Student: The target is a NUDIX hydrolase from Bacteroidota: MYKIYINETPLFLKDAAGIPENIAVNDEQNLVARYAGKPKHLSGFIDMLEKTSRFRSVTVYSEHFDKLVRDFFSLYKLVEAAGGLVFNPAGEILFIHRRGFWDLPKGKIDKGESTSEAAIREVREETGLEQLDLGTELMTTYHTYKEKDGRRVLKRTFWYRMQTTDTQLVPQAEEGIEAAVWMSAPVFLGTERRVYHNILDLLAISSTRPE
The starting design is a 94-residue minibinder: SEEDELDKKIFKYQEELYEIQEKGGKELIKEFLVEVLKEYGDEKDIKLFEAQKDSNPFALAFLGSSLLMRNEDKEELMKKVDKLIKEFEEIEEN

The two are predicted to dock like this:
């Protein structure tokens, strides 16, 4: 299964084998559709999701799941990034505030760089941390955006758990990072914030998988 | 290309199938899709229709466009959609 945020709405790409025989979709906020087998069918869902926030989710499924995924990816320029869910000794998480949204430190993977190397480098560059202990890979997230010329981009981000003994943060202002702060997950989630939904998903996974 | 123009027409039909439902034609759309599914759909399409027909007007619109994209008899199915649209326009006038 793939979960792709388009305009902060999750688009699910699923194998037909993962669809319940008795589909229980009882509201206008959740749409389930069978893939027609043509990339332009996906363009219709993408265009709709870019223009509205009325859905809680959209699911597209196929008996030919690998083709569905290839066709979806063929509509986008793929950009790969890596980032970190960083814990201090107090168990607080490093959050950044960039361009009006709360996020975690992440950035594009350089040529010849592994995903873990990119994750460490981007955390160091964006936050000023130097000492980082690399933990496990937590998950991969997907979201879309448009470049200035209207080109559609799919960003695939590899996320790693990290620990540090450093506490001093220096946000990288030239990357548009307005703040870097230590905050526990309960404190962060206890206040209404503008945060990317991928980050909420990452926080949810980290609380159920203690590694 | 001819295929691009056909796809644009299919997306216009999708929008019309949605708009008919918003204008009070939901039962007409359901009756239409029941008939079309007998000829052009399979068991999975019917299950998806039954699951969403009363809750999601987008589901019926997207099902209609999906059937148009998948079937070799596009011209015949498009004629059926055109007839449906005209039938609804007559209902609106009365």
Where do they meet?

Tutor: Binder helices 3 and 4 cover a hydrophobic patch formed by target L31, V32, F45, M48 and F55, bordered by positive R34, K38 and K40 and a loop from I23 to E28. The complexes are modelled, so every structure and outcome here is a prediction, not a measurement.

Student: What does L48F in helix 3 do?

Tutor: It scores far below the start. Leucine rests against target V32, A33 and Y61; with phenylalanine, the binder cannot be placed reliably. The ring may be too bulky there.

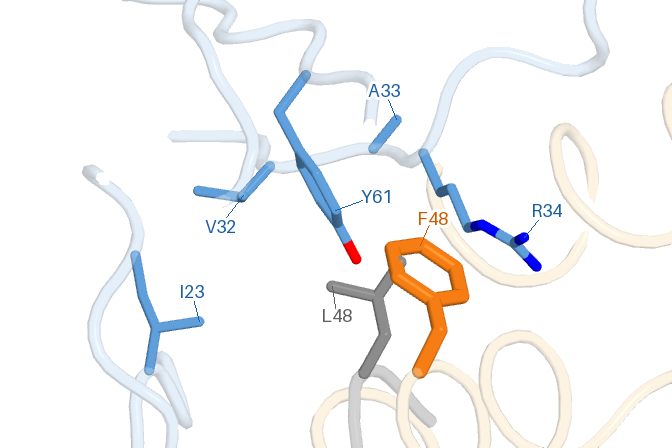
L48F near target V32, A33 and Y61, with the old side chain gray, the new orange and target residues blue. Each close-up shows one of several predicted models, with close polar atoms joined by dashes; the discussion ignores those that don't recur across predictions.

Student: And D42S, Q52E and F58L together?

Tutor: Predicted affinity falls steeply, leaving no dependable complex. Binder D42 pairs with target R34, Q52 hydrogen-bonds to the target's V32 backbone, and F58 nestles among target L31, M48, R54 and F55. Disturbing any of these could be responsible.

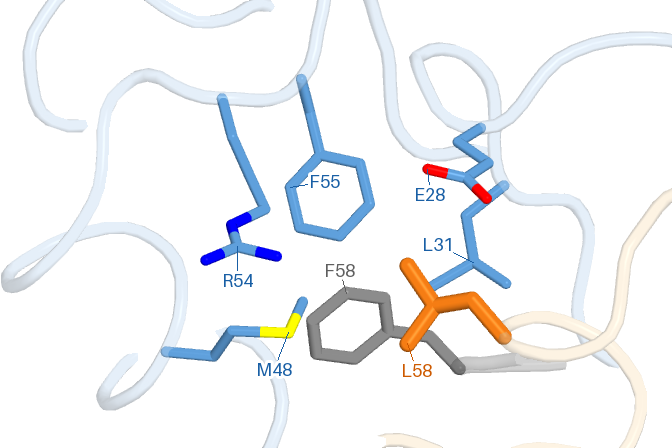
F58L laid onto the earlier design's pose, near target L31, M48 and F55.

Student: What about N56P, in the loop before helix 4?

Tutor: It is predicted to be very harmful, and the binder's position becomes uncertain. Asparagine hydrogen-bonds to the target's N30 backbone. Proline cannot replace that bond and may also distort the loop.

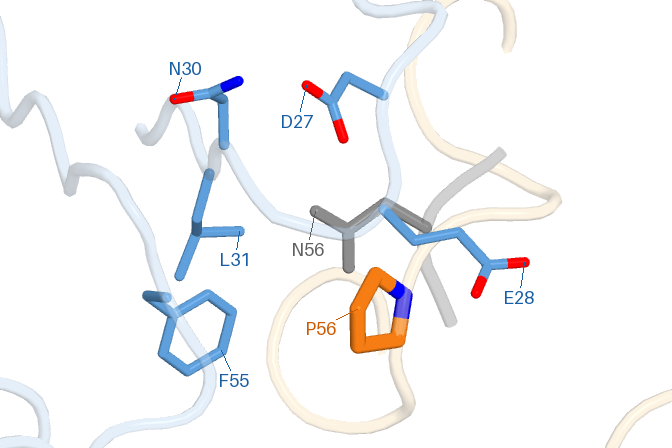
N56P beside target E28, N30 and F55.

Student: How does A59Y in helix 4 fare?

Tutor: It scores below the start. Tyrosine leans on target L31, which alanine only grazes, but helix 3 loses packing against target A33, R34 and E63. The added bulk may shift the binder.

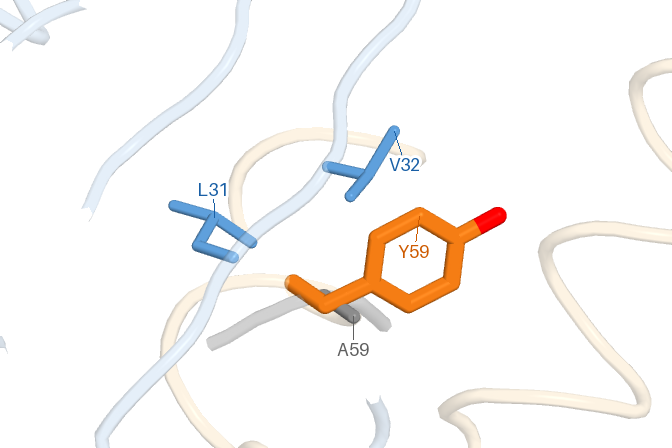
A59Y beside target L31 and V32.

Student: What happens with E19K, I46K and A51K?

Tutor: Predicted affinity rises, and this candidate becomes the running best. In helix 3, A51 touches only target I23. Lysine keeps that contact, reaches target V25 and hydrogen-bonds to the backbone of E21 and I23, while its own backbone bonds with that of target N26. This grip on the loop plausibly explains the gain, since binder positions 19 and 46 make no lasting contact, but A51K is never tested alone.

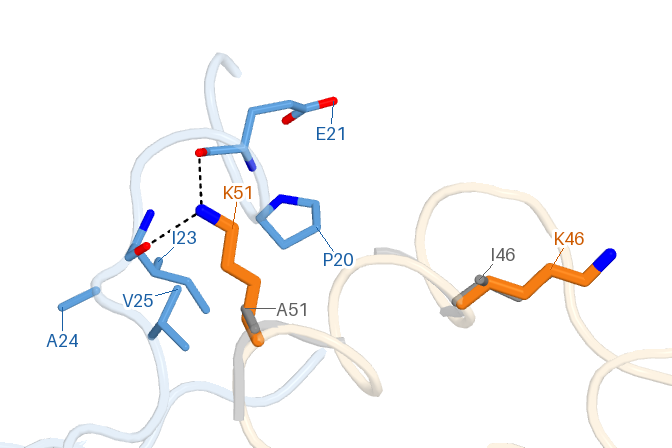
A51K and I46K, with target E21, I23 and V25.

Student: With those carried forward, what does E16K do?

Tutor: It is predicted to be harmless but no help, so it is not kept. Neither side chain at this helix 1 position holds a contact with the target.

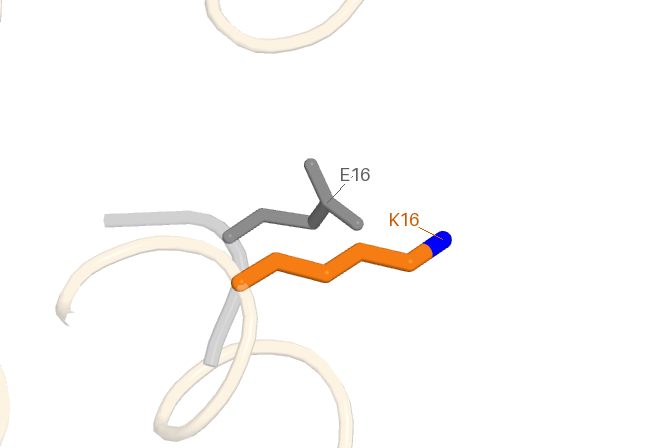
E16K, with no target residue close enough to draw.

Student: And K51E, F58T and R70K?

Tutor: The candidate scores far below the running best, with no trustworthy placement. Glutamate cannot donate lysine's hydrogen bonds to the target loop, and threonine offers less surface to target M48 and F55. Binder R70's contact with target A36 may matter too; the effects cannot be separated.

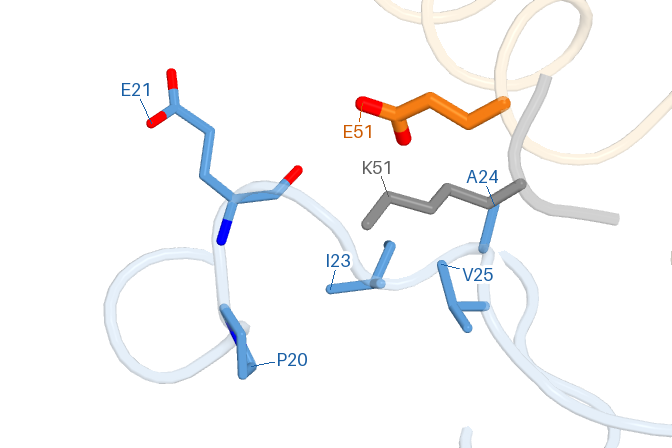
K51E near target E21, I23 and V25.

Student: What of L48I, K51Y and D54E?

Tutor: Predicted affinity falls sharply. Isoleucine retains leucine's current contacts with target P20 and V32. Tyrosine keeps the hydrogen bond to target I23 but loses the one to E21, and binder loop position 54 lets go of target N26. A looser hold on that target loop may contribute.

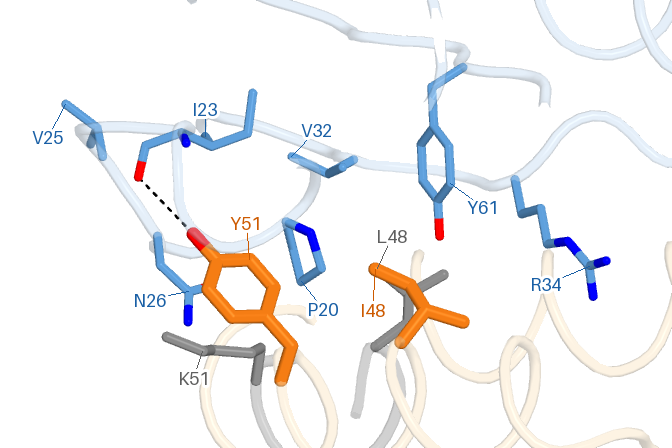
K51Y and L48I among target P20, I23, N26 and V32.

Student: How about K51R, F58M and M69T?

Tutor: Together they are predicted to be very harmful, and no clear binding arrangement emerges. Arginine preserves the charge, but methionine removes the ring lying against target M48 and F55, and threonine shortens the side chain reaching target A36 and H41. No single change can be blamed.

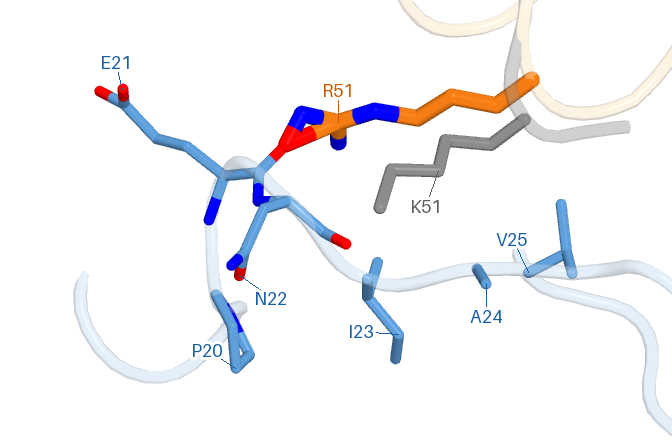
K51R beside target E21, I23 and V25.

Student: And D4S, D7Q and K47E?

Tutor: This scores far lower, with the complex unresolved. Binder D4 grazes target K40, D7 forms a salt bridge with target K38, and K47 touches target P20. Removing helix 1 acids beside target lysines may be part of the cost.

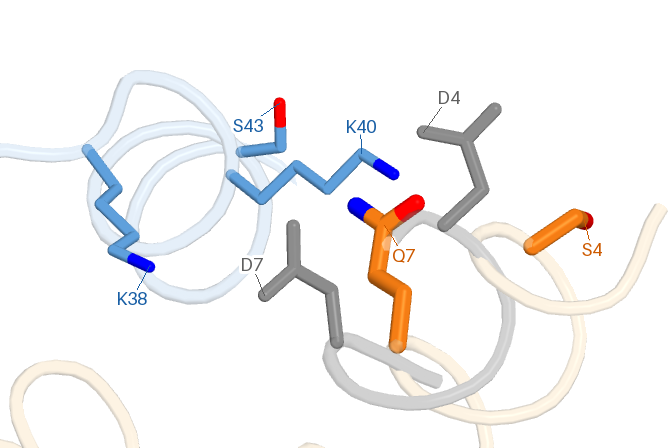
D7Q and D4S near target K38 and K40.

Student: What does M69K do alone?

Tutor: Predicted affinity falls a long way, and the binder has no reliable placement. From helix 4, methionine lies against target A36 and H41. Lysine is similarly long, so its charge, near target K38 and K40, is a likely problem.

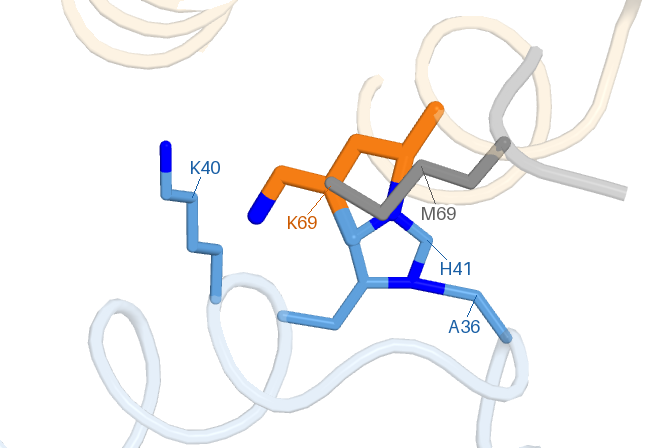
M69K beside target A36, K40 and H41.

Student: What about F11M, D45A and Q52D?

Tutor: They score far below the running best and leave the docking in doubt. Binder F11 rests on target K40, D45 pairs with target R34, and Q52 bonds to the target's V32 backbone. Alanine cannot form a salt bridge, and aspartate lacks glutamine's reach and donor group, though each change's share is unknown.

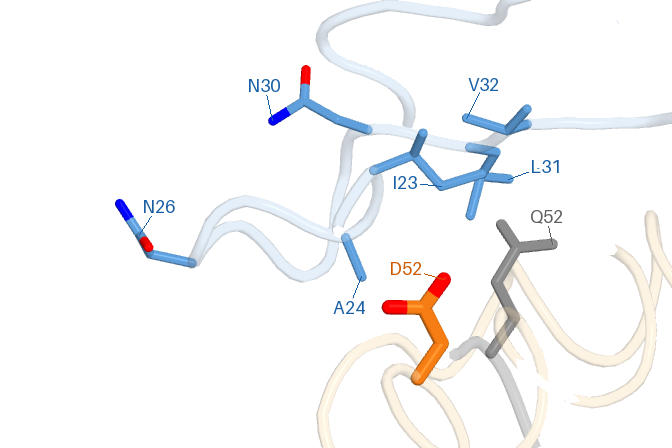
Q52D near target I23 and V32.

Student: And Y18F, L48R and K74D?

Tutor: The set is predicted to be very harmful, giving no credible complex. Binder Y18 only brushes target R54, and K74 lies near target K38. I suspect the charged arginine replacing leucine against nonpolar target P20 and V32, but it is not isolated.

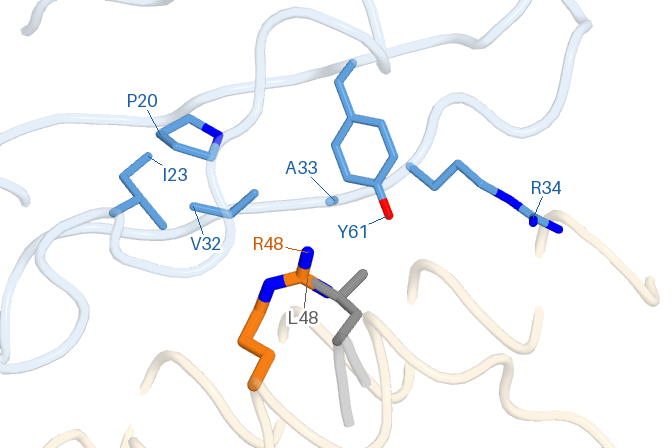
L48R near target P20, V32 and R34.

Student: How does K86E in helix 5 fare?

Tutor: It scores above the running best and is carried forward. Neither residue steadily touches the target. Elsewhere, binder S55 gains a hydrogen bond to the target's D27 backbone, and binder N56's backbone gains one to target E28. The contacts do not explain how this change acts.

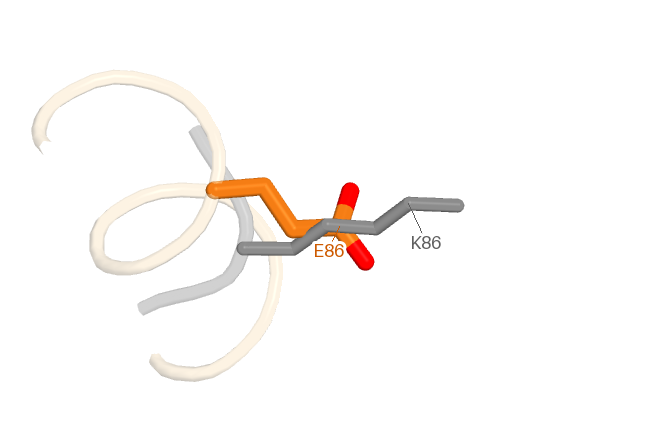
K86E, with no target residue within drawing range.

Student: What do K44V, A59L and F62Y do?

Tutor: Predicted affinity falls, despite new contacts. Valine trades target P20 for R34, and leucine meets target L31. Tyrosine hydrogen-bonds to the backbone of target R34 and A36, but gives up phenylalanine's contacts with target G44 and M48. Binder L48 also loses target V32. The lost packing may outweigh the added bonds.

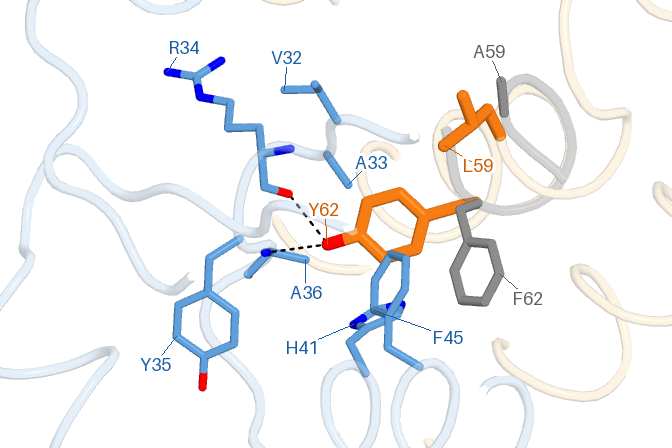
F62Y and A59L, with target R34, A36, H41 and F45.

Student: And K47M in helix 3?

Tutor: It scores about level, so the running best stands. Methionine keeps the contact with target P20 and adds E21, while binder S55 loses its bond to target D27. The positive charge here seems dispensable.

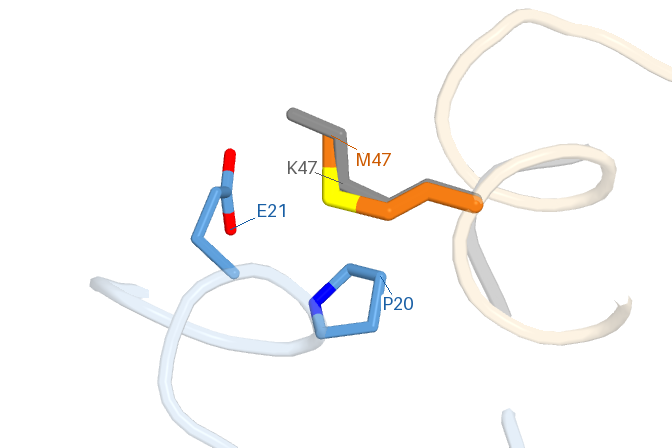
K47M beside target P20 and E21.

Student: What about D4N, Y18R and K44A?

Tutor: They are predicted to be harmful. Binder positions 4 and 18 lose faint contacts with target K40 and R54, and alanine scarcely reaches target P20, where lysine rested. Binder D7 also loses its salt bridge to target K38. Small losses at the rim may add up.

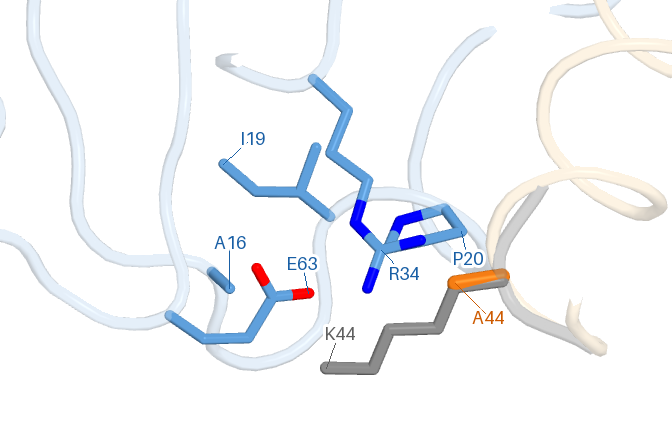
K44A near target P20, R34 and E63.

Student: Which design is best overall?

Tutor: The one carrying E19K, I46K, A51K and K86E, which scores far above the start: SEEDELDKKIFKYQEELYKIQEKGGKELIKEFLVEVLKEYGDEKDKKLFEKQKDSNPFALAFLGSSLLMRNEDKEELMKKVDKLIEEFEEIEEN

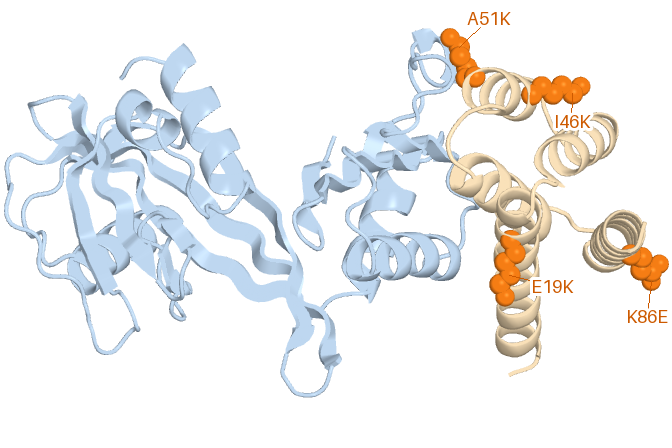
The final complex, with the target pale blue, the binder pale orange and changed side chains as orange spheres.

Student: So what does this target want from a binder?

Tutor: The predictions favor a hydrophobic center that fits closely: binder L48 against target P20 and V32, the rings of binder F58 and F62 around target M48, and uncharged M69 against target A36 and H41.

Around it, they favor hydrogen bonds to the target's backbone from binder K51, Q52 and N56, and acids facing its positive residues: binder D42 and D45 for target R34, and binder E3 and D7 for target K38. Many of these preferences are inferred from contacts and grouped changes.

The clearest things to avoid come from single changes to the binder: a bulky ring at 48 or 59, proline at 56 and lysine at 69. Extra contacts appear to be a poor trade when they disturb the central packing.